# Side-chain changes in a minibinder against a phage ribbon-helix-helix protein

The surface covered by the binder consists mainly of β-strands bearing aromatic and positively charged side chains, with a neighbouring helix at its edge. It belongs to a CopG domain-containing ribbon-helix-helix protein from an unclassified Caudoviricetes phage. All structures and binding outcomes here are computed, and none has been checked by experiment.

Target sequence: MTGIRVYTLLTPGQKAELTALAAKLDRSVSYLIGRAIKDHIGGRARYSSAEATKKVFTRTDKETADRVKAVAAANSVHEWEVVNAAVETYLEAQN

Starting binder, 83 residues: DNNSNGREAIEYFREQSAGYPAARRVYRMLERKRRRLLREARSGRITREQAEDRIASAVVALIFEIRRTGGSSLLRLARRLLN

Predicted structure:
């Protein structure tokens, strides 16, 4: 299954934490972004683009991509900001 | 992973730019630029991650241009970013 491409911007710190977690779990960063979206989208999260300079592209299923689009529209933010917030929440939950 | 990030970005651009004038040309410019950056990475002047990140950044800028202007300045921006 080829999936639907989405992307986000991550801070260097977020990217470093996610990369380390991916190595620990023997998974890809892309896989963990997908998990973050599925498990943590829709929660109220801070939408900040400060220092989010690392662009990461990944694939997900249509349902998840549609949820990202819907949440972005509902909050008047970019889709990448929705994904960033989901990743941040996911990383917080892994502590 | 990070080593395919630029390839994924280029394909995202192709998907998002379908039907825009000059989109095929810009796609080819992105592919050419990525090949050049990967050669620099193999020579050790930059890392593979840096090469992929530079392409991904160019793609994000081009996508914003499509959203902002409907693509009217797409080729001009691509020429500035990918030379």
């Amino acid at each position: 299954m080829t999936g639907i491409r989405v992307y986000t911007l991550l801070t260097p710190g977020q990217k470093a934490e996610l990369t380390a977690l991916a190595a620990k779990l023997d998974r890809s960063v892309s896989y963990l972004i997908g998990r973050a979206i599925k498990d943590h989208i829709g929660g109220r999260a801070r939408y900040s683009s400060a220092e989010a300079t690392k662009k990461v592209f990944t694939r997900t299923d249509k349902e998840t991509a549609d949820r990202v689009k819907a949440v972005a529209a509902a909050n008047s933010v970019h889709e990448w900001e929705v994904v960033n917030a989901a990743v941040e929440t996911y990383l917080e939950a892994q502590n | 992973d990070n080593n395919s990030n630029g390839r994924e970005a280029i394909e995202y651009f192709r998907e998002q730019s379908a039907g825009y004038p000059a989109a095929r040309r810009v796609y080819r410019m992105l592919e050419r630029k990525r090949r050049r950056l990967l050669r620099e990475a193999r020579s050790g002047r930059i890392t593979r991650e840096q090469a992929e990140d530079r392409i991904a950044s160019a793609v994000v800028a081009l996508i914003f241009e499509i959203r902002r202007t409907g693509g009217s300045s797409l080729l001009r921006l691509a020429r500035r970013l990918l030379n």

The binder meets this surface chiefly through helices 1 and 3. Its Ala9, Tyr12, Ala56 and Val60 gather around target Phe57, while Glu8, Glu11 and Glu15 face target Arg5. Each trial alters the working design, meaning the best binder so far, and is compared with it.

1. Introducing arginine in place of Glu49 and valine in place of Ser57 is predicted to lower binding sharply. Both sit in binder helix 3, where Glu49 forms a salt bridge with target Lys15 and Ser57 hydrogen-bonds to target Lys55. The variant has no reliable binding position. Arginine could repel the lysine and valine lacks a hydroxyl, so either change may be responsible.

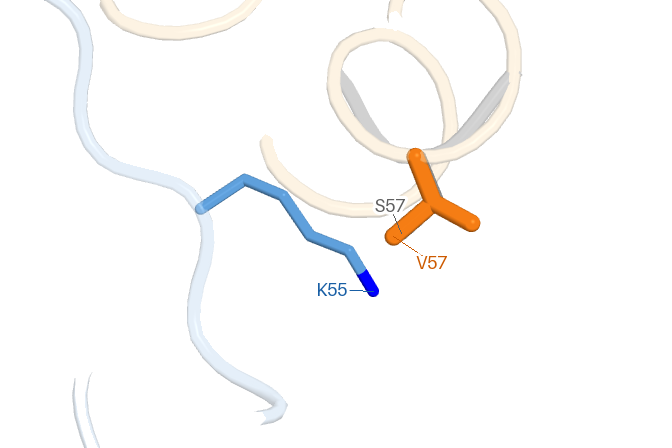
Valine in place of Ser57 beside target Lys55, overlaid on the earlier pose, with the old side chain gray, the new one orange and target residues blue. The close-ups each come from a single predicted structure, whose polar contacts are dashed; a bond that most other predictions lack is treated as absent in the text.

2. Leucine in place of Ala9, with histidine in place of Arg67, appears highly detrimental to predicted binding. Ala9 in helix 1 rests against target Phe57, whereas Arg67 in helix 3 only grazes target His78. No convincing complex forms. Crowding by leucine is plausible, although the two changes cannot be separated.

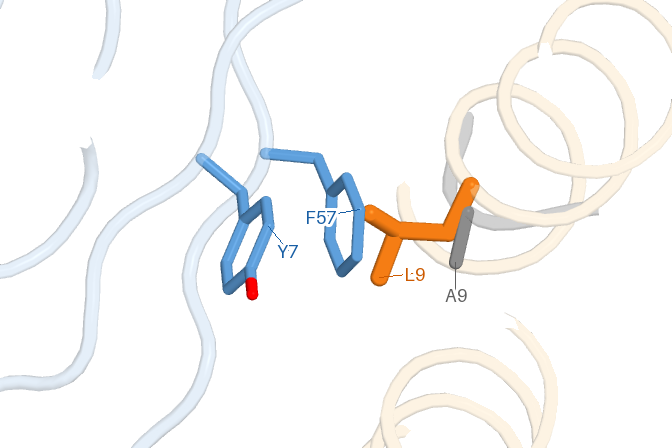
Leucine in place of Ala9 near target Tyr7 and Phe57, overlaid on the earlier pose.

3. Binding is next examined with isoleucine in place of Ala9, and the predicted result is a large loss. The binder no longer docks dependably, this time through a single change. As with leucine, the likely explanation is that the space beside target Phe57 admits a methyl group but not a branched chain.

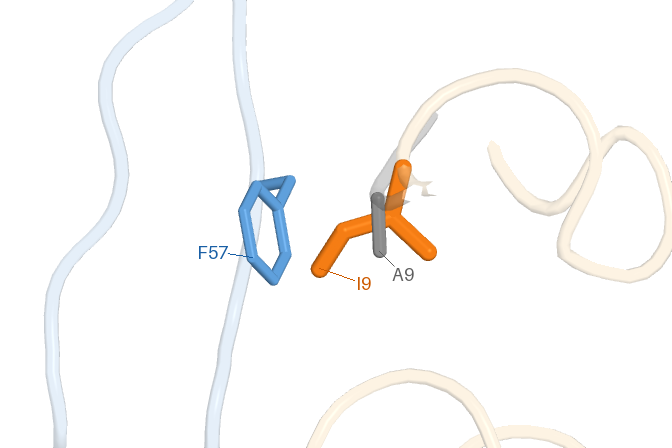
Isoleucine in place of Ala9 beside target Phe57, overlaid on the earlier pose.

4. If the binder carries leucine in place of Asn5, it is expected to bind far less strongly. Asn5, in helix 1, hydrogen-bonds to the backbone of target Lys55 and Phe57. Leucine is similar in size but has no amide to pair with a strand's backbone, which probably explains why the variant's placement becomes uncertain.

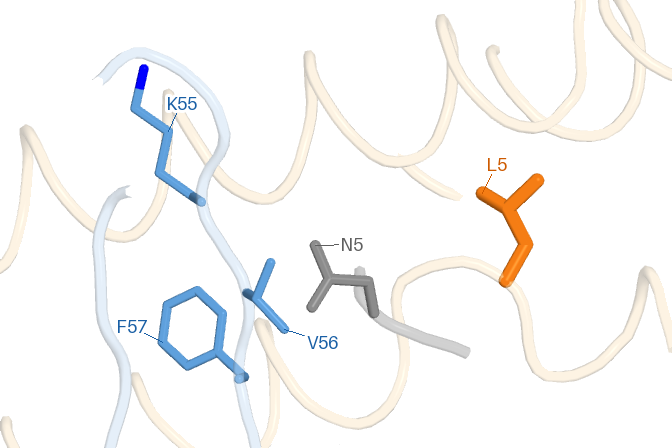
Leucine in place of Asn5 near target Lys55, Val56 and Phe57, overlaid on the earlier pose.

5. Valine in place of Ala56 may, by prediction, render the binder much less potent. Ala56 meets target Phe57 from helix 3, and with valine no well-defined complex emerges. The added methyl groups are modest, so the fit around this ring seems tight from both binder helices.

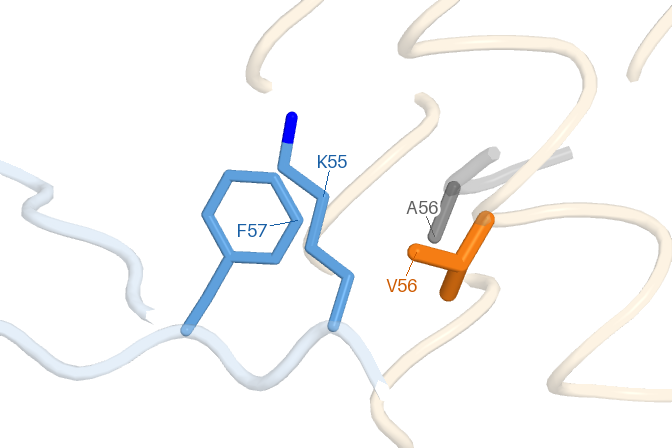
Valine in place of Ala56 near target Lys55 and Phe57.

6. With leucine in place of Tyr12 and glutamine in place of Ser57, predicted affinity goes down steeply. Tyr12 in helix 1 lies against target Arg5, Tyr7 and Phe57, and Ser57 bonds to target Lys55. The variant cannot be positioned with confidence. Leucine gives up a broad aromatic face and glutamine may overreach the lysine, but their separate effects are unknown.

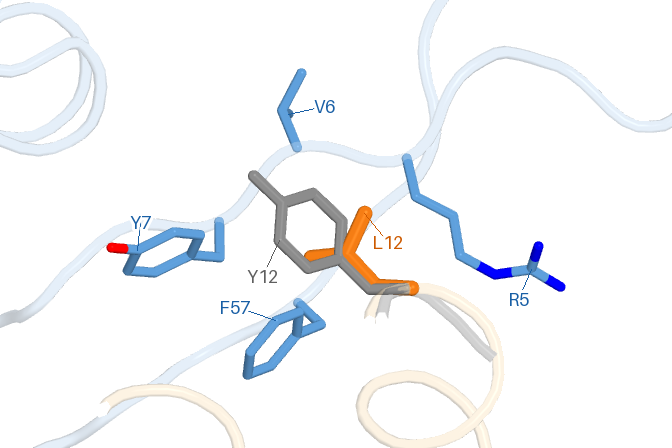
Leucine in place of Tyr12 near target Arg5, Val6, Tyr7 and Phe57, overlaid on the earlier pose.

7. Introducing valine in place of Phe64 and leucine in place of Ile66 is predicted to raise binding. In helix 3, Phe64 only brushes target Tyr7 and Trp80, and Ile66 makes no lasting contact. Neither replacement engages the target steadily, but binder Val59 now meets target Phe57. The helix may settle more closely, though neither change can be credited alone. Both enter the working design.

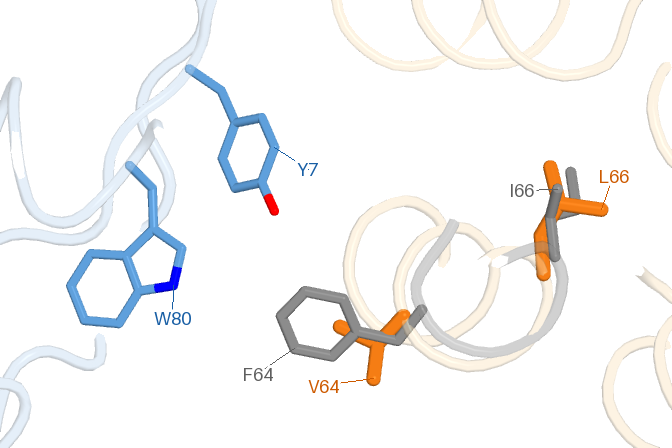
Valine in place of Phe64 and leucine in place of Ile66, with target Tyr7 and Trp80.

8. Tryptophan in place of Ser57 appears severely detrimental to predicted binding. The small hydroxyl side chain that bonds to target Lys55 gives way to a bulky indole, and the binder finds no dependable seat. Crowding, loss of the hydrogen bond, or both could account for this.

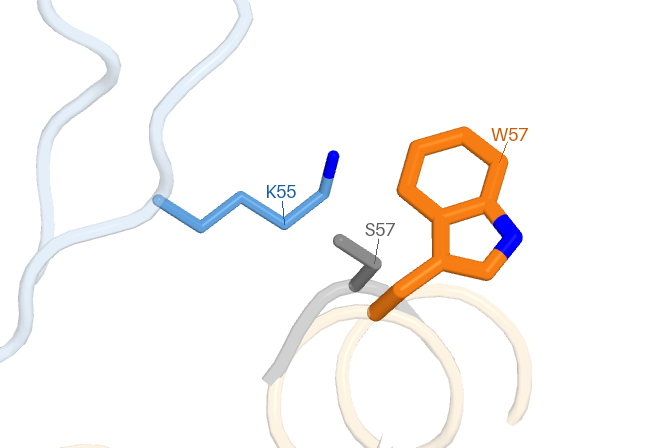
Tryptophan in place of Ser57 beside target Lys55.

9. When binding is examined with tryptophan in place of Val60, the computed result is a large loss. Val60 in helix 3 nestles among target Tyr7, Lys55 and Phe57, and the variant yields no credible complex. Although the surroundings are partly aromatic, a recess that suits valine probably cannot hold an indole.

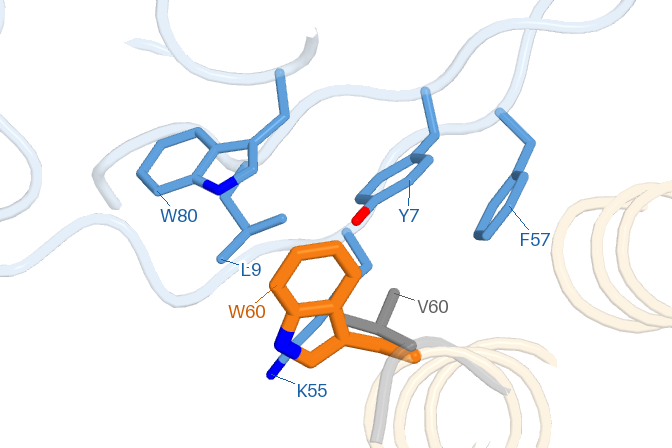
Tryptophan in place of Val60 among target Tyr7, Leu9, Lys55, Phe57 and Trp80, overlaid on the earlier pose.

10. If given valine in place of Asp1, the binder is expected to bind less strongly. In the working design this residue of the N-terminal loop hydrogen-bonds to the backbone of target Val29, whereas valine makes no persistent contact. A new salt bridge between binder Asp53 and target Lys54 apparently fails to compensate, suggesting that the polar tip is a useful anchor.

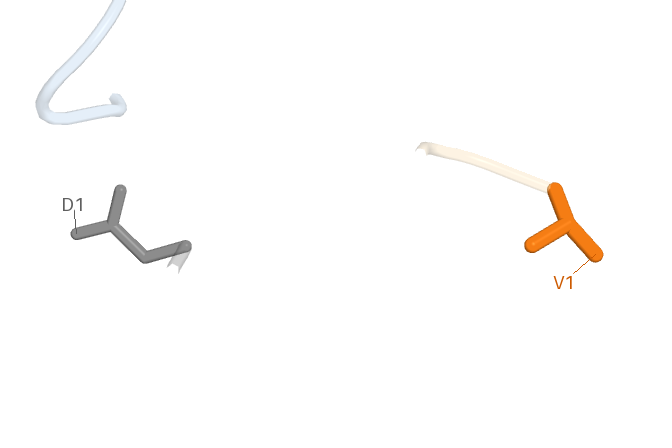
Valine in place of Asp1, with the old binder overlaid on the new pose and no target residue near enough to draw.

11. Leucine in place of Val59 may render the binder far less potent, according to the prediction. Val59 in helix 3 has touched target Phe57 since trial 7, and leucine leaves the docking unresolved. The side chain stays hydrophobic, so its extra length or different branching is the likely difficulty.

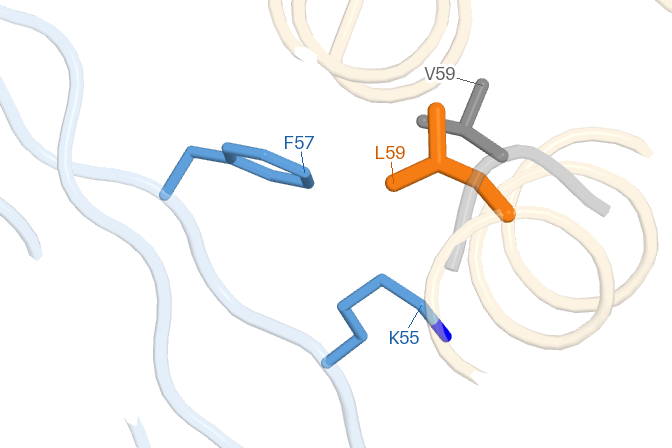
Leucine in place of Val59 near target Lys55 and Phe57.

12. With tryptophan in place of Asn5, computed affinity goes down greatly. No trustworthy complex remains to preserve the hydrogen bonds to the backbone of target Lys55 and Phe57. Since the much smaller leucine fares similarly, loss of the amide is a better common explanation than bulk.

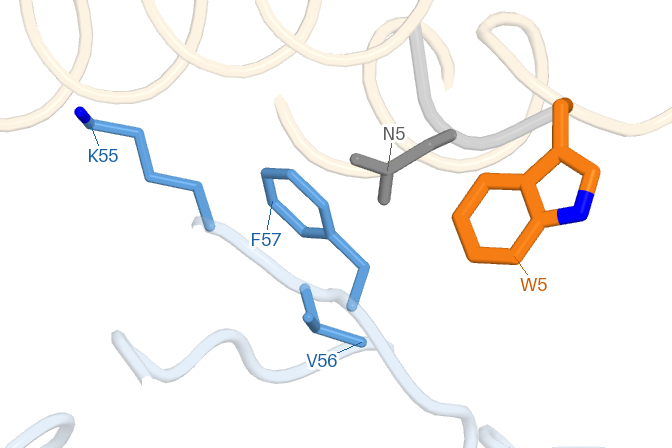
Tryptophan in place of Asn5 near target Lys55, Val56 and Phe57.

13. Introducing methionine in place of Asn2 is predicted to raise binding. This loop asparagine hydrogen-bonds to target Lys15 in the starting complex but scarcely reaches it in the working design. Methionine lies against both target Lys15 and Val56, so its flexible nonpolar chain probably replaces a marginal polar contact with useful packing. The change is carried forward.

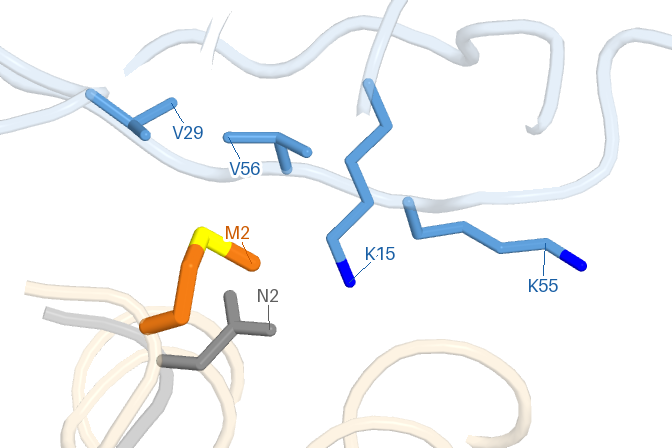
Methionine in place of Asn2 near target Lys15, Val29, Lys55 and Val56.

14. Aspartate in place of Ser57 appears beneficial to predicted binding. It retains serine's close contact with target Lys55 and exchanges the hydrogen bond for a salt bridge. Meanwhile, binder Met2 loses touch with target Lys15 but stays against target Val56. Unlike tryptophan, aspartate seems to offer complementary charge with little added bulk, and it joins the working design.

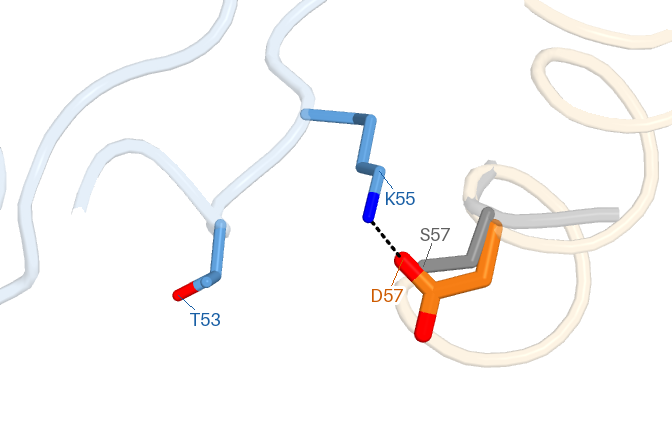
Aspartate in place of Ser57 near target Thr53 and Lys55.

15. Binding is examined with isoleucine in place of Arg67, and the prediction is a large loss. Arg67 in helix 3 now only skims target Tyr7, and isoleucine makes no regular contact. So faint an interaction does not explain the size of the effect. Arg67 is also replaced in trial 2, so that loss need not arise from position 9 alone.

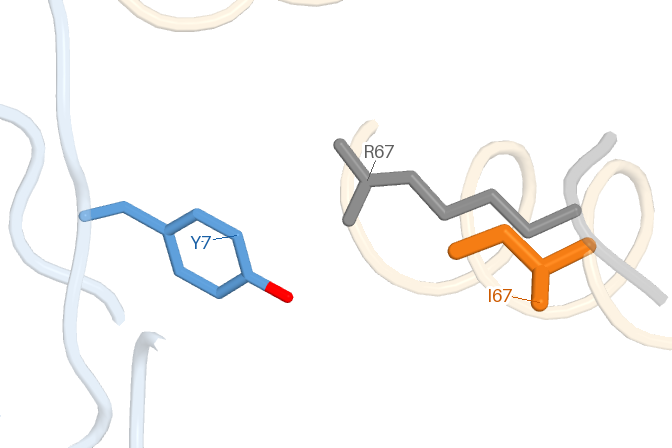
Isoleucine in place of Arg67 near target Tyr7.

16. If the binder carries phenylalanine in place of Tyr12 and glutamate in place of Asp57, it is expected to bind much less strongly. Phenylalanine keeps the ring that meets target Arg5, Tyr7 and Phe57, and glutamate keeps the charge that pairs with target Lys55. Even so, no clear binding arrangement is found. The missing hydroxyl, the longer acid, or both may matter.

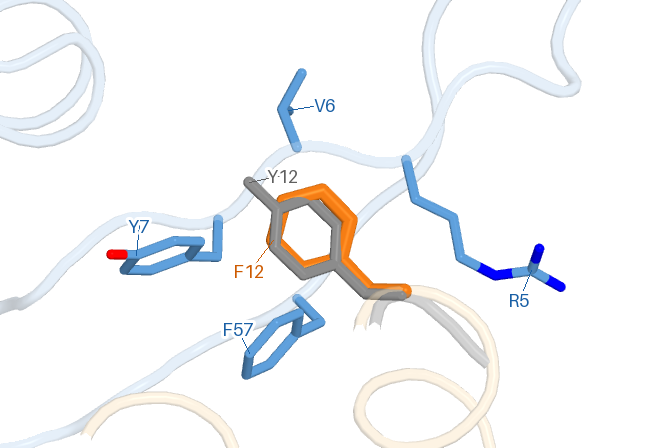
Phenylalanine in place of Tyr12 near target Arg5, Val6, Tyr7 and Phe57, overlaid on the earlier pose.

17. Leucine in place of both Met2 and Tyr12 may leave the binder far less potent in modelled binding. Met2 rests against target Val56, Tyr12 spans target Arg5, Tyr7 and Phe57, and the variant has no secure placement. Every variant lacking Tyr12 does poorly, which casts suspicion on that change, but each also carries a second one.

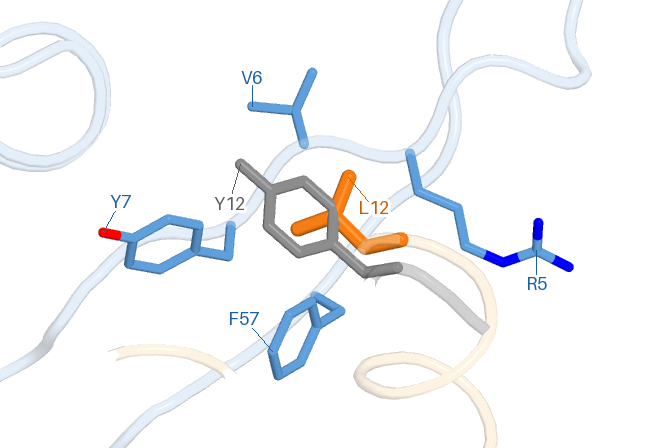
Leucine in place of Tyr12 near target Arg5, Val6, Tyr7 and Phe57.

The best design overall is that of trial 14, which combines Met2, Asp57, Val64 and Leu66. Its interface is modelled with confidence, and its predicted binding is far better than that of the starting binder.

Final binder: DMNSNGREAIEYFREQSAGYPAARRVYRMLERKRRRLLREARSGRITREQAEDRIADAVVALIVELRRTGGSSLLRLARRLLN

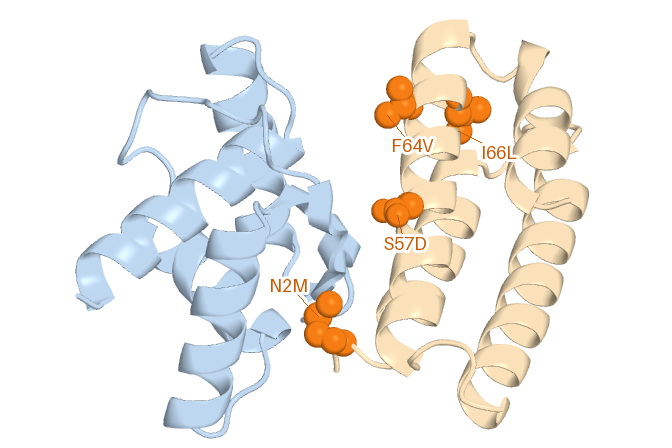
The final complex, with the target pale blue, the binder pale orange and side chains that differ from the start as orange spheres.

The predictions favor a close fit around target Phe57, with alanine at binder positions 9 and 56 and valine at 60 and nearby 59. Larger hydrophobic side chains are disfavored at each. They also favor asparagine at binder position 5 to bond with the target backbone. Tyrosine at 12 remains the safest choice across target Arg5, Tyr7 and Phe57, although it is never changed alone.

Around this centre, the predictions favor acids facing the target's positive charges. The clearest case is the short aspartate at binder position 57 opposite target Lys55, where tryptophan is to be avoided. In the final model, binder Glu8 pairs with target Arg5 and Arg59, Glu15 with target Arg5, and Glu49 and Asp53 with target Lys15, though none of these is tested singly.

At the margins, the predictions favor aspartate at binder position 1, finally lying against target Ser28 and bonded to the backbone of target Ser30, and methionine at 2 against target Val56. Binder Val64 and Leu66 are favored as a pair, and Arg67 is best retained despite its slight contact with the target.